The target is UPF0235 protein GL267_00605 from Acidithiobacillus, and the chain shown may be only one domain of it. The binder is a nanobody, a single antibody domain that reaches its target mainly through three loops, CDR1, CDR2 and CDR3. Both chains are numbered sequentially from their first residue.

Target sequence: MLPPYLRLQGDGLYLRVHVQPGAKADEITGCHGDALKIRLRARAMEGAANTALSAFLCATLHLRNSQITLVQGESARTKVLWIRAASTRTRSQLAEYATPSYPNPVHRKIR

Starting nanobody: EVQLVESGGGVVQPGGSLRLSCVASRIIISDNIMAWYRQTPGNQRDWLATIAPGGIIDYADSVKGRFTVSRDNAKNTVYLQMNSLRPEDTALYYCRDKTNDYWGQGTLVTVSS

Predicted starting complex, target first:
């Protein structure tokens, strides 16, 4: 069962994201509705967010630039990307972001 | 070698319609993310529309409601139907394979009285 932000298509997948530009760091911060929320340092203007989004995802998911293509939301915060030749490992990695992290002081800090 | 050949450009009066075609060779358009762009002299190419596998389609706000992108997989062809044309739609129109980063040569559209 895939999270709502992933959809299999052929031998690849579509990834729905919600981009928050102008953040202090590039990071995936969990779900935002039916999208994966991604914060980017890049600003919203001049298309910089789209370039930064692709670069961040390639670095995070260990993809080549040729494997990821923006297909929807060119000028919107909610975007869809195509990831071609997405391995089972890449799909599993992406699905893990939907798992809630519960704070646990005992596991996080041994006193 | 991959070739994308646009056609269907021409001169049309304001309010008119044109259908552009992009015939692809050496790629299968139904497996690829295809897009239309246009360019006026002295400016960068502007994205207009994208069509992707699984029925995903997107449009620039400037053409939404007037332009329709489609494909015919049997003919390996992508179309851009342009309705309610205006003088500001005058441009060189390009087809692109976004997946593999190939461009066509362009077809000229002139909207003029």
């Amino acid at each position: 069962m895939l999270p709502p932000y992933l959809r299999l298509q052929g031998d690849g997948l579509y990834l729905r994201v919600h981009v928050q530009p102008g953040a202090k760091a590039d990071e995936i911060t969990g779900c935002h509705g039916d999208a994966l929320k991604i914060r980017l340092r890049a600003r919203a203007m001049e298309g910089a967010a789209n370039t930064a989004l692709s670069a961040f995802l390639c670095a995070t998911l260990h993809l080549r630039n040729s494997q990821i293509t923006l297909v929807q939301g060119e000028s919107a915060r909610t975007k869809v990307l195509w990831i071609r030749a997405a391995s089972t490992r890449t799909r599993s990695q992406l699905a893990e972001y939907a798992t809630p992290s519960y704070p646990n002081p005992v596991h996080r800090k041994i006193r | 070698e991959v070739q994308l050949v646009e056609s269907g450009g021409g001169v049309v009066q304001p309010g008119g319609s044109l259908r552009l075609s992009c015939v692809a060779s050496r790629i299968i358009i139904s497996d690829n993310i295809m897009a239309w762009y246009r360019q006026t002299p002295g400016n960068q190419r502007d994205w207009l529309a994208t069509i992707a596998p699984g029925g995903i389609i997107d449009y620039a706000d400037s053409v939404k409601g007037r332009f329709t992108v489609s494909r015919d997989n049997a003919k390996n062809t992508v179309y851009l139907q342009m309705n309610s044309l205006r003088p500001e739609d005058t441009a060189l129109y390009y087809c692109r394979d976004k997946t593999n980063d190939y461009w066509g040569q362009g077809t000229l559209v002139t909207v003029s009285s």

The site is mostly the exposed face of neighboring strands, with a short loop at its edge. Val71, Trp82 and Tyr14 offer greasy or aromatic surface. Arg7 and Arg84 bring positive charge, and Glu74, in the loop beside Gly73, brings negative charge.

In the starting pose, CDR2 lies along Tyr14, Val71 and Gln72, while Asp58 hydrogen-bonds to the backbone of Gly73. Ile33 of CDR1 rests on Thr69, Val71 and Trp82. In CDR3, Lys98 forms a salt bridge with Glu74, and Thr99 and Asn100 meet Arg84.

Structures and outcomes here are all computed, and only experiments could confirm them. Each variant is compared with the incumbent, the best design so far.

## Threonine at position 58

What happens with threonine in place of Asp58, near the end of CDR2?

The variant is much less likely to bind, by the model, and the incumbent stays. Asp58 touches Gln72 and hydrogen-bonds to the backbone of Gly73. The model settles on no reliable placement for the variant, so its new contacts can't be read. A likely reason is that threonine lacks the negatively charged group that aspartate offers this loop.

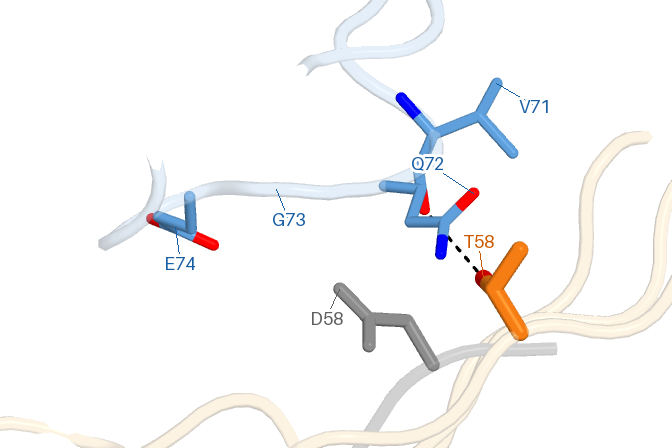
Threonine (orange) in place of Asp58 (gray), with target residues Val71, Gln72, Gly73 and Glu74 in blue. Throughout, dashed lines are the polar contacts of just the one model drawn; some don't hold up in repeat predictions, and the text doesn't count them.

## Positions 50 and 58

Now take two CDR2 substitutions together: phenylalanine in place of Thr50 and asparagine in place of Asp58. Does the pair help?

It is far less likely to bind, by the model, so neither change is kept. Thr50 is a small residue against Val71, and Asp58 holds the Gly73 backbone. Again no dependable pose emerges. Asparagine is close to aspartate in size but has no charge, which may matter; phenylalanine's bulk may matter too. The pair can't separate them.

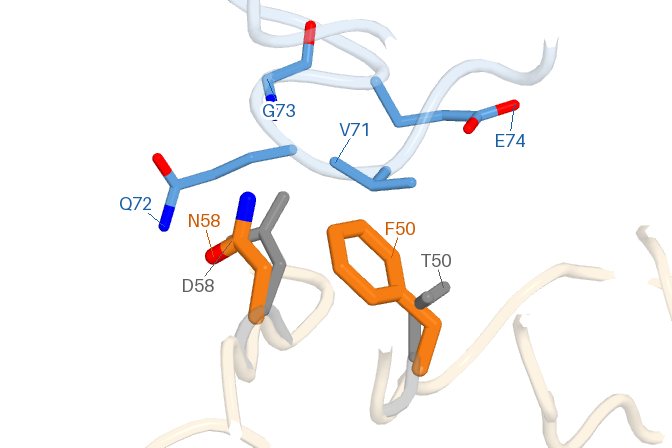
Phenylalanine in place of Thr50 and asparagine in place of Asp58, laid onto the earlier design's pose, with target residues Val71, Gln72, Gly73 and Glu74.

## Tryptophan at position 99

Thr99 sits in CDR3. What does tryptophan in place of Thr99 do?

The modelled interface deteriorates sharply, and the incumbent is unchanged. Thr99 makes a modest contact with Arg84. With tryptophan the pose is too uncertain to show what replaces it. One plausible reading is that so large a side chain doesn't fit the space threonine fills.

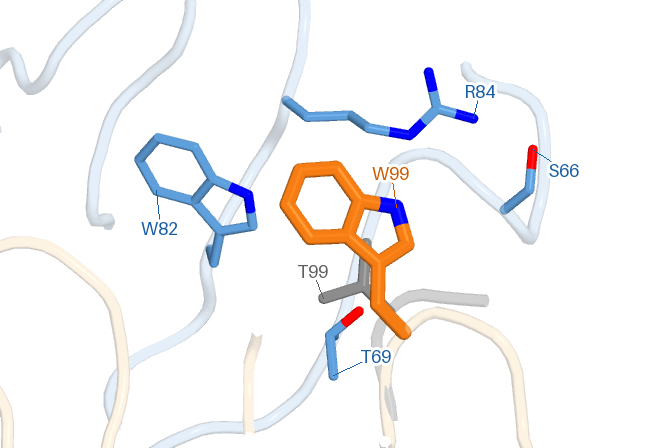
Tryptophan in place of Thr99, with target residues Ser66, Thr69, Trp82 and Arg84.

## Proline at position 58

Back in CDR2, how does proline in place of Asp58 fare?

Badly: the model rates it much less likely to bind, and aspartate remains. The contact at stake is the same hydrogen bond to the Gly73 backbone, beside Gln72. No trustworthy pose is available, but proline's side chain has neither charge nor any hydrogen-bonding group, so it can't replace what aspartate does there.

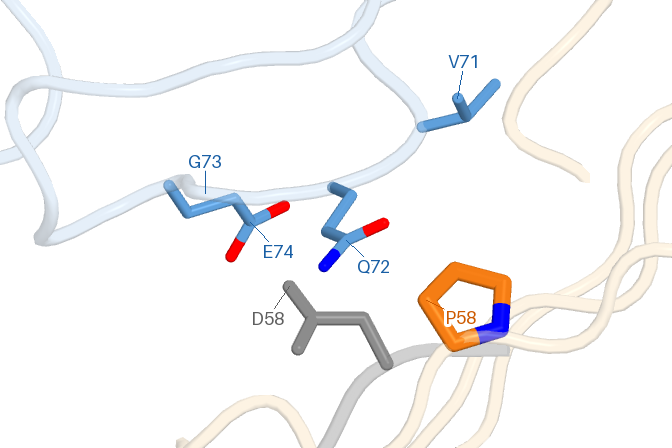
Proline in place of Asp58, with target residues Val71, Gln72, Gly73 and Glu74.

## Positions 50 and 99

Consider asparagine in place of Thr50 in CDR2, together with isoleucine in place of Thr99 in CDR3. Is this an improvement?

No; binding is predicted to be much less likely, and both threonines stay. In the incumbent, Thr50 rests on Val71 and Thr99 on Arg84. The variant's pose is unreliable, so the contacts don't say which substitution does the harm. Isoleucine does offer Arg84 no charge or polarity, a possible weakness.

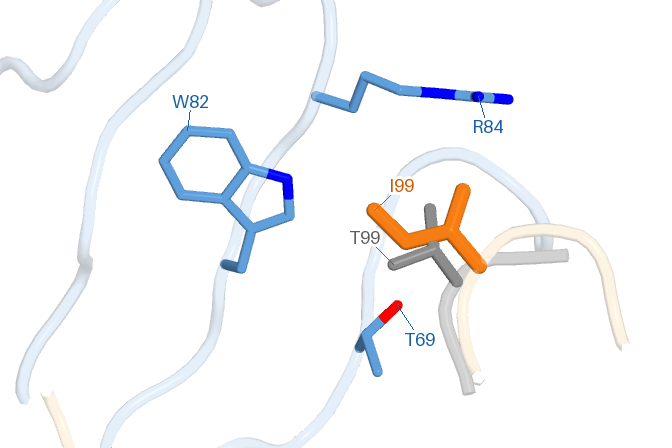
Isoleucine in place of Thr99, with target residues Thr69, Trp82 and Arg84.

## Positions 33, 56 and 99

Three loops change at once: valine in place of Ile33 in CDR1, tyrosine in place of Ile56 in CDR2, and glutamate in place of Thr99 in CDR3. What is the combined effect?

The variant is more likely to bind, by the model, and becomes the incumbent with all three substitutions. Val33 keeps Thr69 and Val71 but gives up Trp82. Tyr56 keeps Tyr14, Val71 and Gln72 and adds Val80. Glu99 forms a salt bridge with Arg84, hydrogen-bonds to Trp82 and touches Thr69. Opposite charges meeting at Arg84 may well contribute, though the trio doesn't isolate any one change.

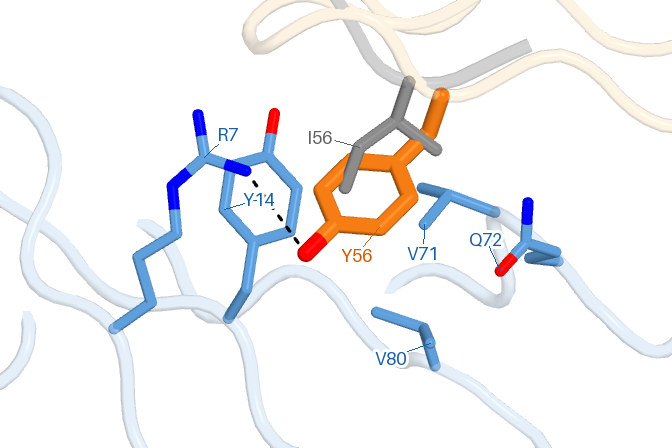
Tyrosine in place of Ile56, with target residues Arg7, Tyr14, Val71, Gln72 and Val80.

## Asparagine at position 56

What if the new tyrosine goes, with asparagine in place of Tyr56?

The prediction barely moves, and the incumbent is retained. Asn56 still touches Tyr14 and Gln72, and hydrogen-bonds to Gln72, but loses Val71 and Val80. Elsewhere, backbone hydrogen bonds from Gly54 to Arg7 and from Ile57 to Gln72 disappear, while Val33 and Pro53 gain contact with Trp82. These gains and losses may roughly cancel, which would make position 56 fairly tolerant.

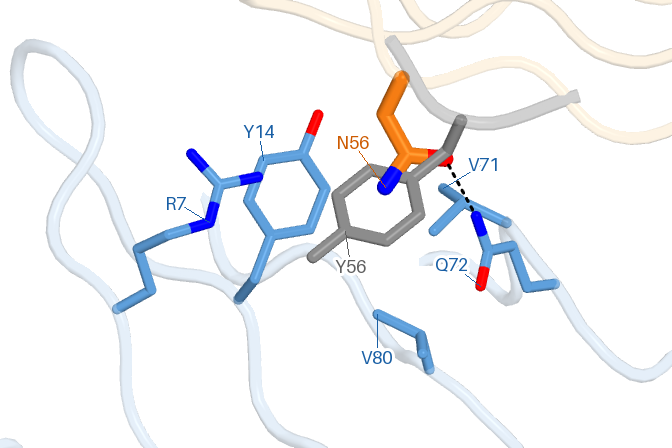
Asparagine in place of Tyr56, with target residues Arg7, Tyr14, Val71, Gln72 and Val80.

## Positions 52 and 58

Two more CDR2 changes come together: valine in place of Ala52 and asparagine in place of Asp58. Do they suit the site?

By the model, this variant is far less likely to bind, and neither substitution is carried forward. Ala52 lies against Val71, while Asp58 now hydrogen-bonds to the backbones of both Gly73 and Glu74. The variant has no reliable pose. Losing aspartate's charge is again a possible cause, but valine's extra bulk can't be excluded.

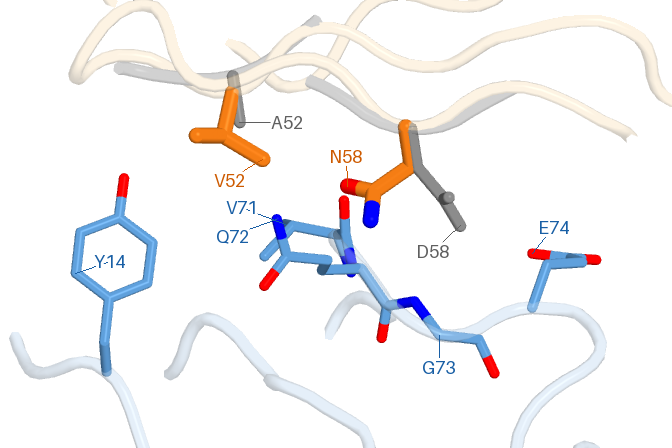
Valine in place of Ala52 and asparagine in place of Asp58, laid onto the earlier design's pose, with target residues Tyr14, Val71, Gln72, Gly73 and Glu74.

## Phenylalanine at position 57

Ile57 meets the target through its backbone. What does phenylalanine in place of Ile57 change?

The modelled interface improves, and Phe57 joins the incumbent. This substitution stands alone, so the gain belongs to it. Yet the backbone hydrogen bond to Gln72 is the same before and after, and the new ring makes no listed contact with the target. Val33 regains Trp82, but the contacts don't show how Phe57 would cause that.

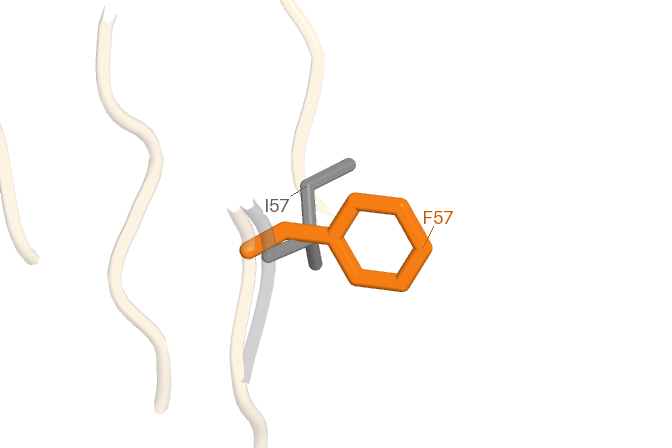
Phenylalanine in place of Ile57, with no target residue close enough to be drawn.

## Positions 56 and 99

Next come tryptophan in place of Tyr56 and proline in place of Glu99. What does the model make of them?

It finds the variant less likely to bind, so Tyr56 and Glu99 stay. Trp56 keeps Tyr14, Gln72 and Val80 but loses Val71 and tyrosine's contact and hydrogen bond with Arg7. Pro99 retains only Thr69, giving up Trp82 and the salt bridge with Arg84. Proline's lack of charge probably costs something, though the two changes aren't tested apart.

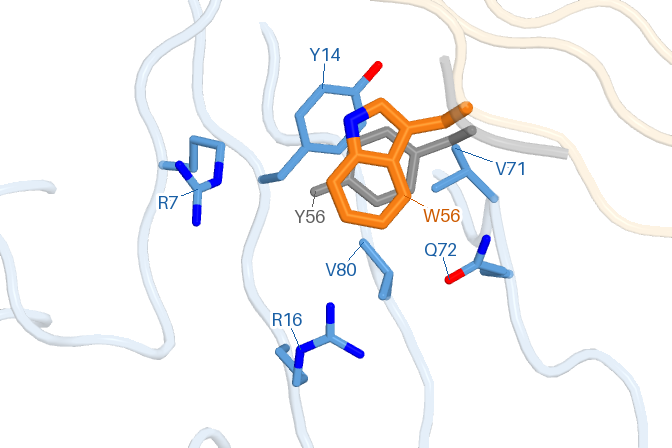
Tryptophan in place of Tyr56, with target residues Arg7, Tyr14, Arg16, Val71, Gln72 and Val80.

## Positions 31 and 57

Both residues here reach the target through their backbones: glutamine goes in place of Asp31 in CDR1, and histidine in place of Phe57 in CDR2. Does either side chain matter?

Together they make binding less likely, by the model, and the incumbent holds. Yet the backbone hydrogen bonds, from position 31 to Arg84 and from position 57 to Gln72, both survive, and Ala52 even gains contact with Tyr14. The contacts don't explain the decline, and the pair leaves its source open.

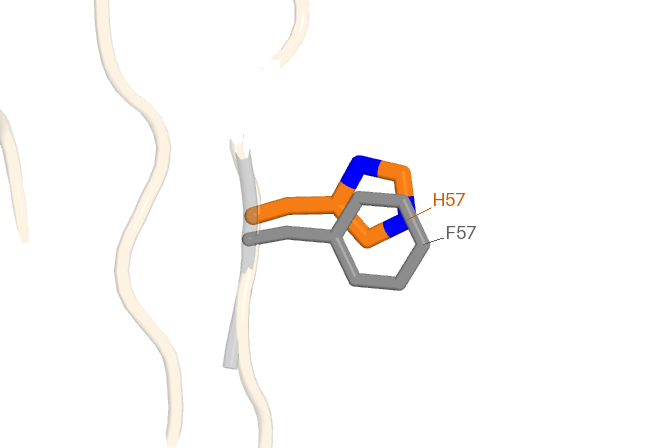
Histidine in place of Phe57, with no target residue close enough to be drawn.

## Positions 32 and 54

What follows from tryptophan in place of Asn32 in CDR1 and glutamine in place of Gly54 in CDR2?

Essentially nothing: the prediction stays level, and the incumbent is kept. Trp32 covers Arg84, which Asn32 hardly reaches. Gln54 touches Gln9 and Tyr14, but Gly54's backbone hydrogen bond to Arg7 is lost, as is Val33's contact with Trp82. The new surface contact may simply offset those losses.

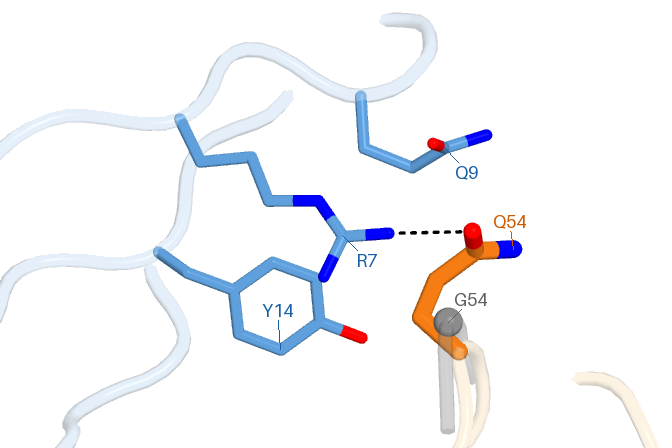
Glutamine in place of Gly54, with target residues Arg7, Gln9 and Tyr14.

## Positions 57, 58 and 99

Three substitutions arrive together: leucine in place of Phe57, tyrosine in place of Asp58, and aspartate in place of Glu99. Can the interface absorb them?

The model says not; binding becomes much less likely, and none is kept. Leu57 has no steady contact with the target. Tyr58 gains Val71 and Val80 but loses the hydrogen bonds to the Gly73 and Glu74 backbones. Asp99 keeps the Arg84 salt bridge but no longer touches Trp82. New contacts from Tyr37 to Glu74 don't rescue the variant. Removing Asp58's charged group is a plausible contributor, not a proven one.

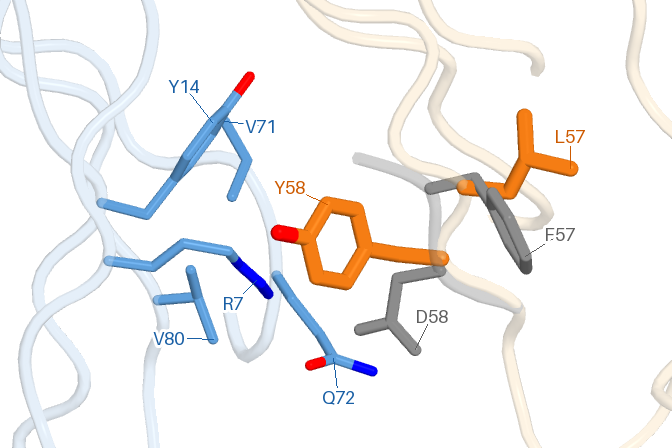
Tyrosine in place of Asp58 and leucine in place of Phe57, with the old binder laid onto the new pose and target residues Arg7, Tyr14, Val71, Gln72 and Val80.

## Positions 54 and 99

Here aspartate appears twice, in place of Gly54 and in place of Glu99. How does the model judge it?

Much less likely to bind, so glycine and glutamate remain. Asp54 gains Gln9 and a hydrogen bond to Tyr14, but the backbone bond to Arg7 goes. Asp99 still pairs with Arg84 and hydrogen-bonds to Thr69, yet loses Trp82. Asp31's backbone bond to Arg84 also vanishes. Aspartate's shorter reach may be a handicap at position 99, but the pair doesn't isolate it.

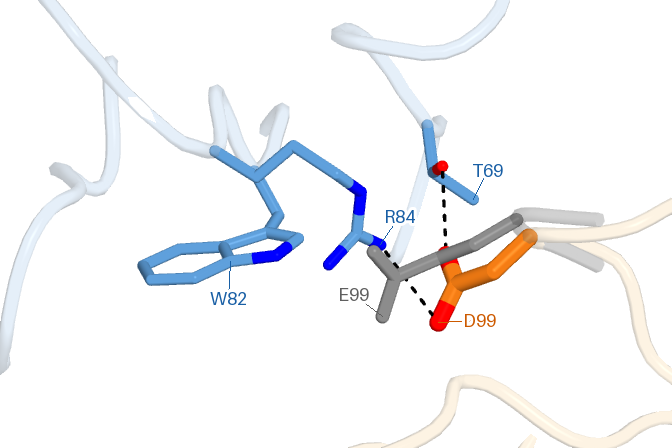
Aspartate in place of Glu99, with target residues Thr69, Trp82 and Arg84.

## Positions 54 and 56

Finally for CDR2, try alanine in place of Gly54 and isoleucine in place of Tyr56. Where does that lead?

The variant is more likely to bind, by the model, and both substitutions enter the incumbent. Ala54 touches Gln9 but loses the backbone bond to Arg7. Ile56 keeps Tyr14 and Gln72 while giving up Arg7, Val71 and Val80. Pro53 gains Trp82, and Glu99 now lies against Arg84. With so many contacts lost, the listed interactions don't clearly explain the gain, nor which change earns it.

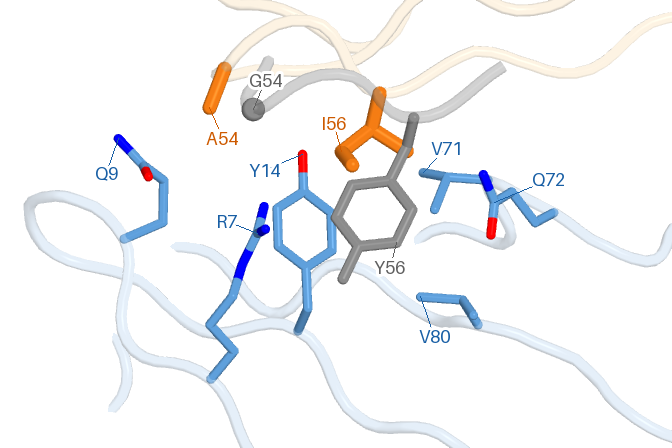
Isoleucine in place of Tyr56 and alanine in place of Gly54, with target residues Arg7, Gln9, Tyr14, Val71, Gln72 and Val80.

## Leucine at position 98

Lys98 has been in CDR3 from the start. What does leucine in place of Lys98 do?

The modelled interface deteriorates, and lysine stays. Leu98 still touches Thr69, but the salt bridge with Glu74 and the hydrogen bond to the Leu70 backbone are gone. Since this is the only substitution, the loss is lysine's to explain: leucine has no positive charge to offer Glu74.

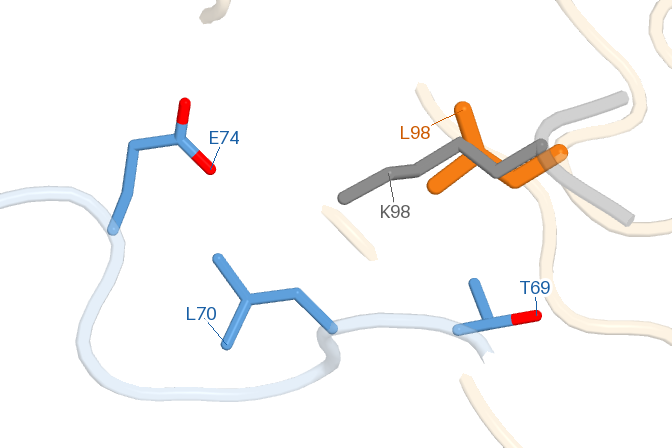
Leucine in place of Lys98, with target residues Thr69, Leu70 and Glu74.

## What this target wants

The best design is the incumbent carrying Val33, Ala54, Phe57 and Glu99, with isoleucine back at position 56. It is predicted to be far more likely to bind than the start.

Final nanobody: EVQLVESGGGVVQPGGSLRLSCVASRIIISDNVMAWYRQTPGNQRDWLATIAPAGIFDYADSVKGRFTVSRDNAKNTVYLQMNSLRPEDTALYYCRDKENDYWGQGTLVTVSS

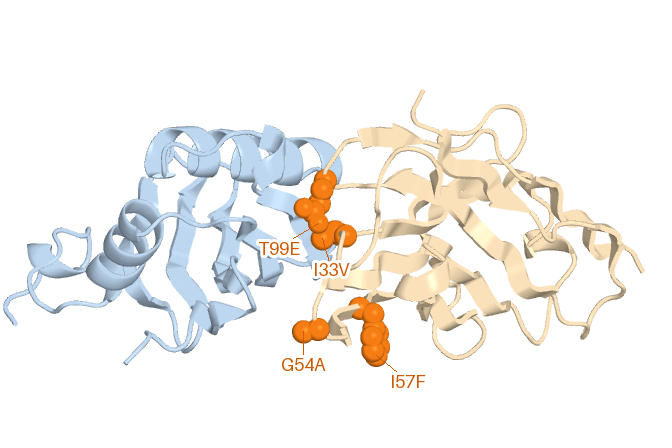
The whole final complex, with the target in pale blue, the binder in pale orange, and the side chains that differ from the start as orange spheres.

The predictions favor charge placed to match the target. Position 98 wants a positive side chain for Glu74, and leucine there is a loss. Position 58 wants aspartate, hydrogen-bonded to the Gly73 backbone: threonine and proline each fail alone, while asparagine and tyrosine fail in company. At position 99, glutamate pairs with Arg84 in every improved design, though its own share is never isolated. Tryptophan there is best avoided, and aspartate is doubtful.

The middle of the site, around Val71, Thr69 and Trp82, suits compact side chains such as Val33 and Ala52. Larger or more polar replacements at positions 50 and 52 do badly, but only in pairs. Position 56 is forgiving, and position 54 accepts alanine even without the Arg7 bond. Position 57 favors phenylalanine over isoleucine, for reasons the contacts leave open.